# Side-chain swaps in a nanobody against a DinB-like protein

The nanobody covers a mixed surface on a DinB-like domain-containing protein from the Bacteroidota/Chlorobiota group: an aromatic helical stretch near the N-terminus, a cluster of histidines, and neighbouring loops and charged side chains. All structures and binding changes described here come from computation, not from laboratory measurement.

Target sequence: MRTIPKADPSEIAPFYHGYLQMITEPDVMQALHSRLSAVLTLWGTLPPAKHDHAYADGKWTVKEVLGHIIDTERVMAYRALAFGRGETQPLPGFNENDYVKNALFQRRTLPDLLAEFEMVRKSSILLFANMSDEKLACQGIASGSPVTVRALASVILGHELHHSRILQERYL

Starting nanobody: QVQLVESGGGLVQAGGSLRLSCAASGSISLMDRAGWYRQAPGKQRELVAAILGDSNAYYADSVKGRFTLSRDNAKNTVYLQMNSLKPEDTAVYYCNVGEDRSYWGQGTQVTVSS

Predicted structure:
């Protein structure tokens, strides 16, 4: 499996640097792989009473947060695919609140969502693992700012790390 | 629909202070990722400060040590405390929230006179 270093801060808008700061691993590809098991363990051992829990009114439930992690990984992976394949058009942002509202995650079980997370993460790993250094350095415009394909891998990792930390700190 | 309302802008003498507020209506899950941008006339919009959760904050070099970003989760509000203001801080300041920079406020004018 090829290695991918954590993105340099210059590879993504400063607004997203908090996700880079979540990453302590030198190899993002190894971390994406190891985080699969960590997510399945952390989220998969939650008692059933927690699955529809929100820590305050108006906050997402545990299932909604996981669904959001999955949605975000798909969006970032699509951006990586598009820019790595030579897309020159700017790609739009997405409204995560609207996605969560329209996804109807309350109708799904946490184990079902975890099965989807696993499949999406494995797909992301294969996408990045088969990119050359030249393709990883490709830059595009997403949600109004420049980003490299390599930086999107770091965002996927850091975003999941962030939400897993929030789960532990606020939902448990 | 989520809406952001900025307040706290205005005219201030150099060396003064202002506190900007950005309150979100609607879903409150979005305030976990927030930032303040500014745009001076003829310039591109630039990130001034950003926060992720409780601990990860970014500040532009031009404002480090003078500006402090904070969040009040109970009020679904993000603040920018701006101290030791300079004429070059004059700009429209925009609040931005959401993990893909999805939601923007309408902006609040800050004018620092010499």
């Amino acid at each position: 499996m090829r290695t991918i270093p954590k993105a340099d801060p210059s590879e993504i808008a400063p607004f997203y640097h908090g996700y880079l700061q979540m990453i302590t691993e030198p190899d993002v590809m190894q971390a994406l792989h190891s985080r699969l098991s960590a997510v399945l363990t952390l989220w998969g051992t939650l008692p059933p009473a927690k699955h529809d829990h929100a820590y305050a009114d108006g906050k997402w439930t545990v299932k909604e947060v996981l669904g959001h992690i999955i949605d975000t990984e798909r969006v970032m992976a699509y951006r990586a695919l598009a820019f790595g394949r030579g897309e020159t058009q700017p790609l739009p942002g997405f409204n995560e609140n609207d996605y969560v509202k329209n996804a109807l995650f309350q109708r799904r079980t946490l184990p079902d969502l975890l099965a989807e997370f696993e499949m999406v993460r494995k797909s992301s790993i294969l996408l990045f693992a088969n990119m050359s250094d030249e393709k990883l350095a490709c830059q595009g415009i997403a949600s109004g700012s420049p980003v490299t394909v390599r930086a999107l891998a770091s965002v996927i990792l850091g975003h999941e790390l962030h939400h897993s930390r929030i789960l532990q700190e606020r939902y448990l | 629909q989520v809406q952001l309302v900025e307040s706290g802008g205005g005219l201030v003498q150099a060396g003064g202070s202002l506190r900007l507020s950005c309150a979100a209506s609607g879903s409150i899950s979005l305030m976990d990722r927030a930032g303040w941008y500014r745009q001076a006339p003829g310039k591109q919009r630039e990130l001034v400060a950003a926060i992720l959760g409780d601990s990860n904050a970014y500040y532009a070099d031009s404002v480090k040590g003078r500006f402090t970003l904070s969040r009040d989760n109970a009020k679904n509000t993000v603040y920018l405390q701006m101290n030791s203001l300079k004429p070059e801080d004059t700009a429209v300041y925009y609040c931005n929230v959401g993990e893909d920079r999805s939601y923007w406020g309408q902006g609040t004018q800050v004018t620092v006179s010499s």

Numbering is sequential along each chain and follows no antibody scheme. Every swap is in the nanobody, and each design is compared with the working design, the best so far.

## N96E + D100Y + R101M

In CDR3, N96 grazes target F15. D100 forms a salt bridge with target R79 and hydrogen-bonds to the F94 backbone, while R101 lies against target F15 and Y16.

Predicted binding is greatly reduced, and no reliable pose emerges. Losing the salt bridge may contribute, but the swaps cannot be separated.

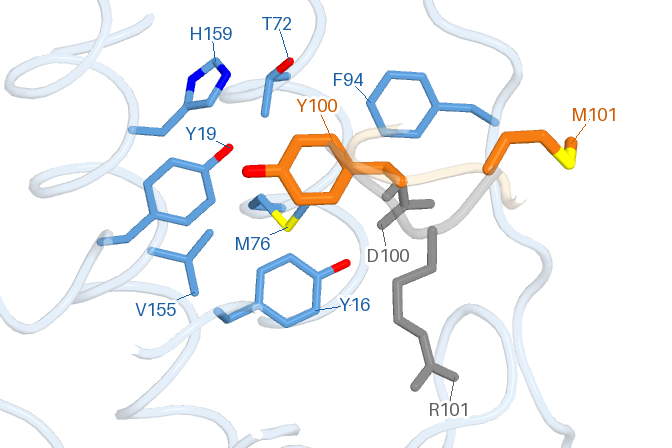
D100Y + R101M near target Y16, M76 and F94, with old side chains gray, new ones orange and target residues blue. These views use one predicted model apiece and draw its polar contacts as dashes; the text follows the consensus of the predictions, so the two can differ.

## L30I + L52N + Y58N

L30 in CDR1 touches target E96 and N97. In CDR2, L52 rests against target G18, Y19 and H162, and Y58 against P14.

Predicted affinity decreases sharply, leaving the nanobody's placement uncertain. Polar asparagines plausibly make poor substitutes for the greasy CDR2 surfaces.

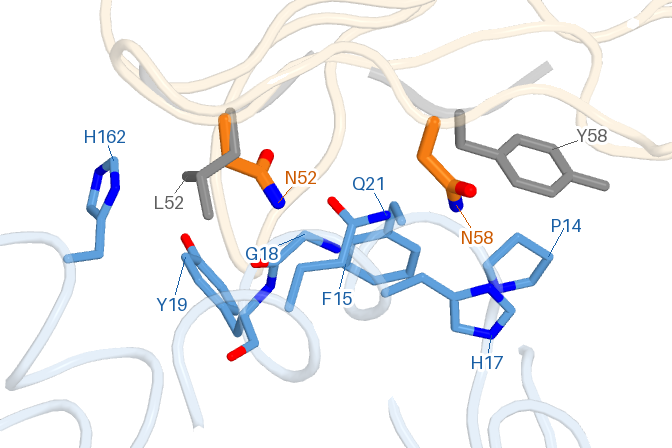
L52N + Y58N beside target P14, G18, Y19 and H162.

## R33L

R33 in CDR1 leans on target F15 and hydrogen-bonds to its backbone.

Predicted binding is greatly improved, and this becomes the working design. L33 gives up the hydrogen bond but nestles among target F15, Y16 and Y19. A compact hydrocarbon probably suits these rings better than a long, charged side chain that is costly to remove from water.

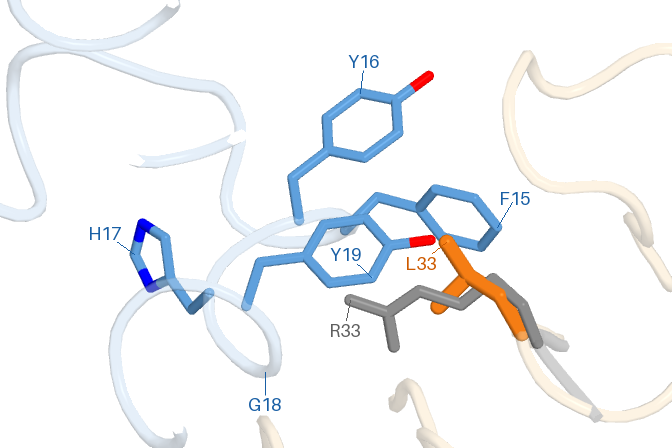
R33L with target F15, Y16 and Y19.

## G98Y + R101Y

G98 in CDR3 lightly brushes target F15 and E96. R101 contacts target F15 and Y16 and hydrogen-bonds to the S143 backbone.

The pair brings a large decrease in predicted affinity, with no dependable pose. The added rings may crowd the loop, particularly where glycine had no side chain.

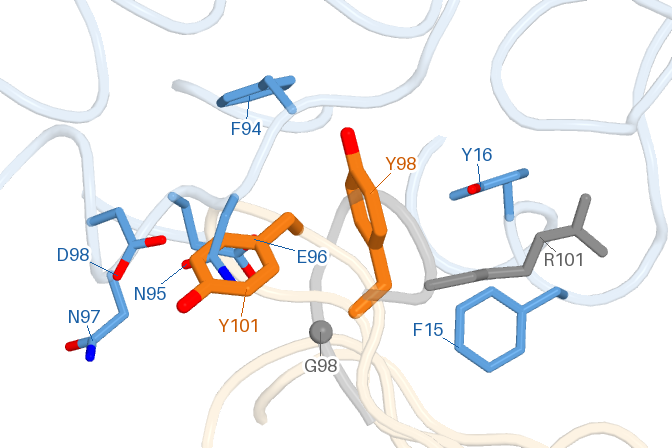
G98Y + R101Y, laid onto the earlier design's pose, near target F15, Y16 and E96.

## R101G

This swap removes the arginine side chain that reaches target F15, Y16 and S143.

Predicted binding is essentially unchanged, so R101 stays. Glycine hardly meets the rings and loses the hydrogen bond, suggesting that the arginine's contacts bring little net benefit.

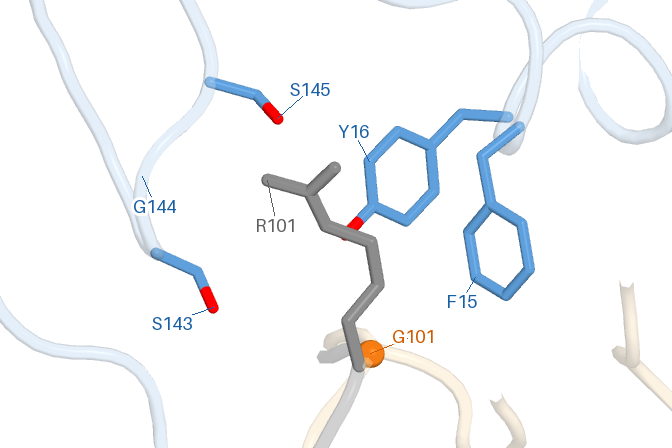
R101G near target F15, Y16 and S143.

## S29D + E99S

S29 in CDR1 touches target W60 and hydrogen-bonds to its backbone. E99 in CDR3 hydrogen-bonds to target H68, H159 and H163, but sits near the similarly charged target E96.

Predicted affinity stays about level, and neither swap is kept. D29 leaves W60, while S99 trades the histidine bonds for a hydrogen bond to target E96. Relief of repulsion may offset the lost contacts.

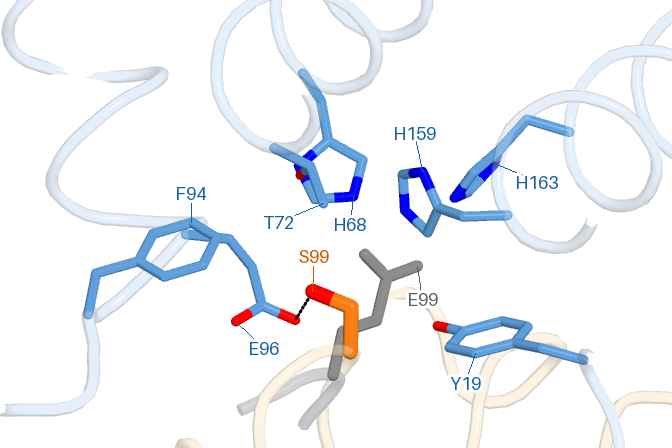
E99S among target H68, E96, H159 and H163.

## A34I

A34 in CDR1 makes only glancing contact with target F15.

Predicted binding is reduced, and alanine is retained. Isoleucine engages F15 no better, while nanobody Y37 loses that ring and A57 loses its backbone bond to target Q21. The extra bulk may displace its neighbours.

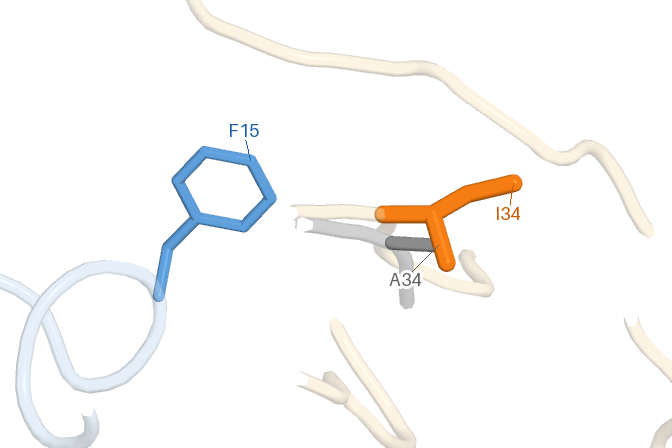
A34I beside target F15.

## S29D + L52G + R101I

S29 meets target W60, L52 covers target G18, Y19 and H162, and R101 lies on target F15 and Y16.

Predicted affinity falls steeply. The pose shifts: D29 pairs with target K59, I101 moves to target G93, F94 and N95, and G52 scarcely reaches G18. Nanobody L33 also loses F15 and Y16, so the new contacts seemingly cannot replace the aromatic packing.

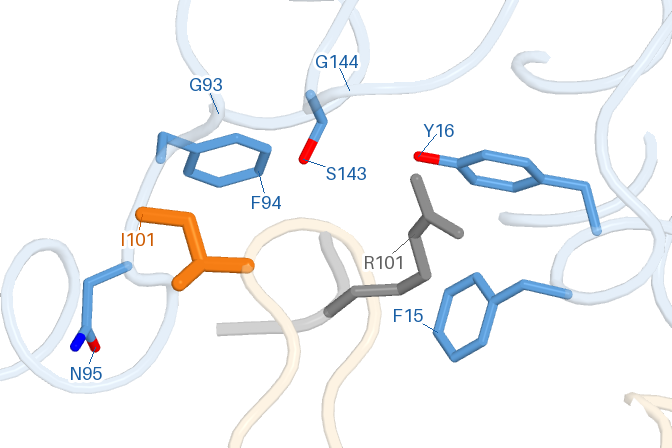
R101I with target F15, Y16, G93, F94 and N95.

## L33Y

L33 sits among target F15, Y16 and Y19.

With tyrosine, predicted binding is greatly reduced, and leucine stays. Y33 keeps F15 and Y19 but misses Y16, and nanobody Y37 and A50 lose F15. The rigid ring is probably too large to let the surfaces close.

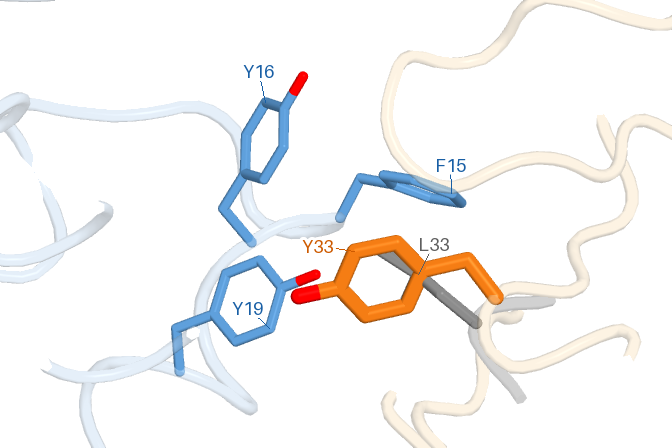
L33Y against target F15, Y16 and Y19.

## A50V + L52Y

A50 in CDR2 abuts target F15, and L52 spans target G18, Y19 and H162.

A large decrease in predicted affinity follows. V50 still touches F15, and Y52 hydrogen-bonds to the F15 and G18 backbones but leaves H162. Nanobody D32 loses target H162 and R170, suggesting that added bulk disturbs the fit nearby.

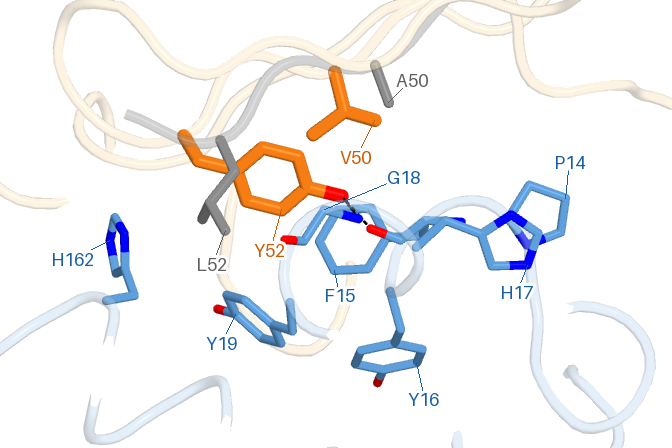
A50V + L52Y near target F15, G18, Y19 and H162.

## I28V + L52S + N56P

I28 in CDR1 lies along target G58 and K59. L52 contacts target G18, Y19 and H162, while N56 in CDR2 skims target Q21.

Predicted binding is again greatly reduced. All the new residues make only faint contact, and nanobody D54 loses its salt bridge to target R170. Every design replacing L52 has fared much worse, which implicates the leucine, although it is never swapped alone.

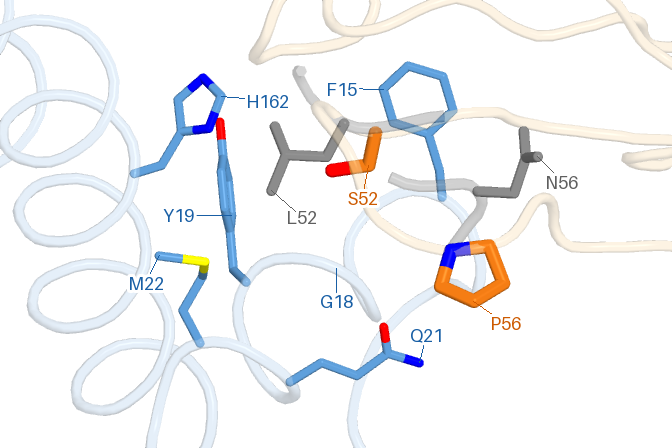
L52S + N56P near target G18, Y19, Q21 and H162.

## N56V + E99S

N56 is marginally in contact with target Q21. E99 bonds to the target histidines, close to acidic target E96.

Predicted affinity increases, and both swaps join R33L in the working design. V56 has no consistent target contact, while S99 hydrogen-bonds to target E96. Removing the repulsion may help, but E99S gave no net gain alongside S29D, so the credit remains with the pair.

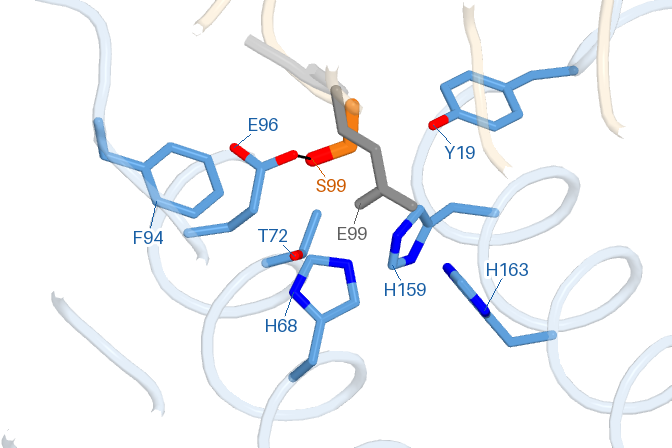
E99S with target H68, E96, H159 and H163.

## A57S

A57 in CDR2 hydrogen-bonds through its backbone to target Q21.

Predicted binding is about the same, and alanine stays. Serine preserves the bond, as expected for a contact made by the main chain.

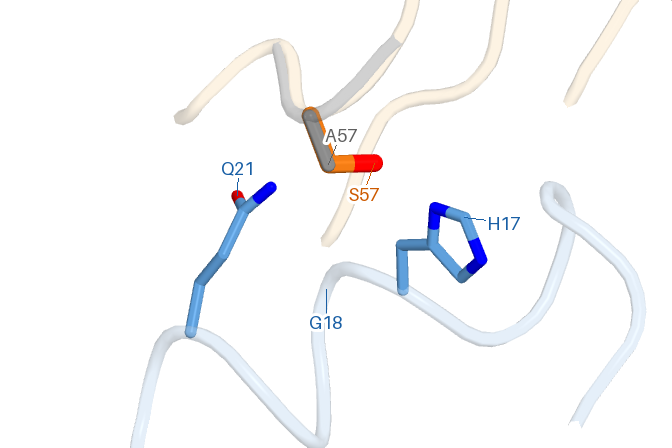
A57S beside target Q21.

## I28G + L30I + R101G

In the working design, I28 only brushes target G58 and N97, and L30 has no lasting target contact. R101 touches target F15 and Y16 and hydrogen-bonds to S145.

Predicted binding is improved, and all three swaps are carried forward. G28 forms a main-chain hydrogen bond with target G58, I30 meets target E96, and nanobody S29 and D32 regain bonds to target W60 and H162. G101 hardly contacts the target. R101G alone was neutral earlier, so a better-seated CDR1 is a plausible, though unisolated, explanation.

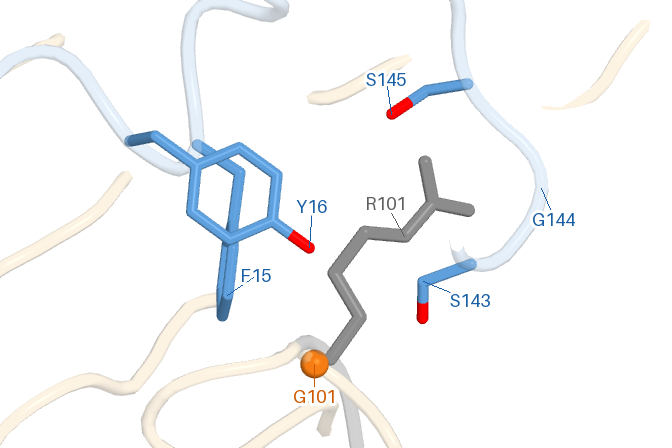
R101G near target F15, Y16 and S145.

## L33F

L33 still contacts target F15, Y16 and Y19.

Predicted affinity decreases, so leucine is kept. F33 retains only Y19. Like tyrosine, it seems to fit less well than a smaller, branched side chain, though its own contacts do not explain why it suffers less.

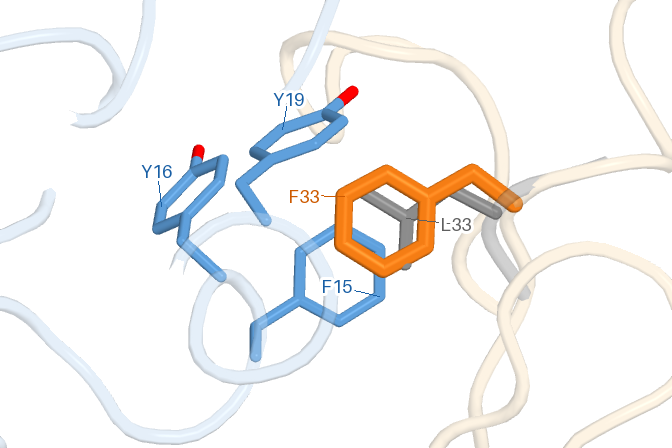
L33F with target F15, Y16 and Y19.

## What the target asks of a binder

The best design carries I28G + L30I + R33L + N56V + E99S + R101G. Its modelled interface is confident, and its predicted binding is greatly improved over the start.

Final nanobody: QVQLVESGGGLVQAGGSLRLSCAASGSGSIMDLAGWYRQAPGKQRELVAAILGDSVAYYADSVKGRFTLSRDNAKNTVYLQMNSLKPEDTAVYYCNVGSDGSYWGQGTQVTVSS

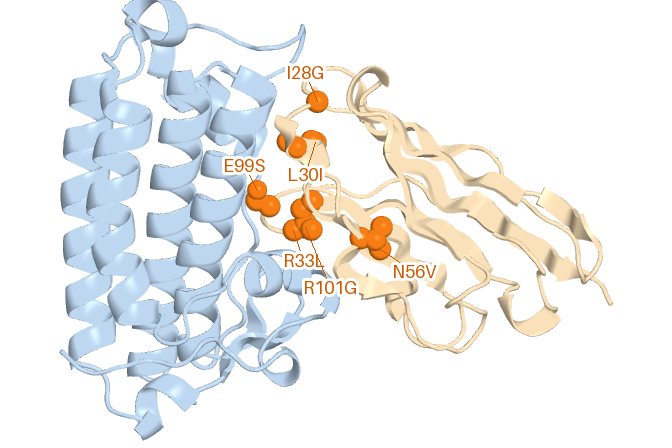
The final complex, with the target pale blue, the nanobody pale orange and side chains differing from the start as orange spheres.

The predictions favor closely fitted hydrophobic cover for target F15, Y16 and Y19. Leucine at nanobody position 33 has the clearest support, outperforming arginine, tyrosine and phenylalanine. L52 appears to extend that cover toward target H162, with L47, A50 and Y58 around target P14 and F15.

Polar contacts surround this patch in the final model. Nanobody D32 and D54 pair with target R170, D100 pairs with target R79, and small, neutral S99 hydrogen-bonds to target H68, E96 and H159. Nanobody G28 and S29 bond to the backbone of target G58 and W60. These contacts seem worth preserving, although none is tested in isolation, whereas position 101 can do without a side chain.

The predictions argue against arginine or rings at nanobody position 33 and added bulk at 34. Less certainly, because those swaps come in combinations, they also discourage replacing L52 or placing large side chains in the middle of CDR3.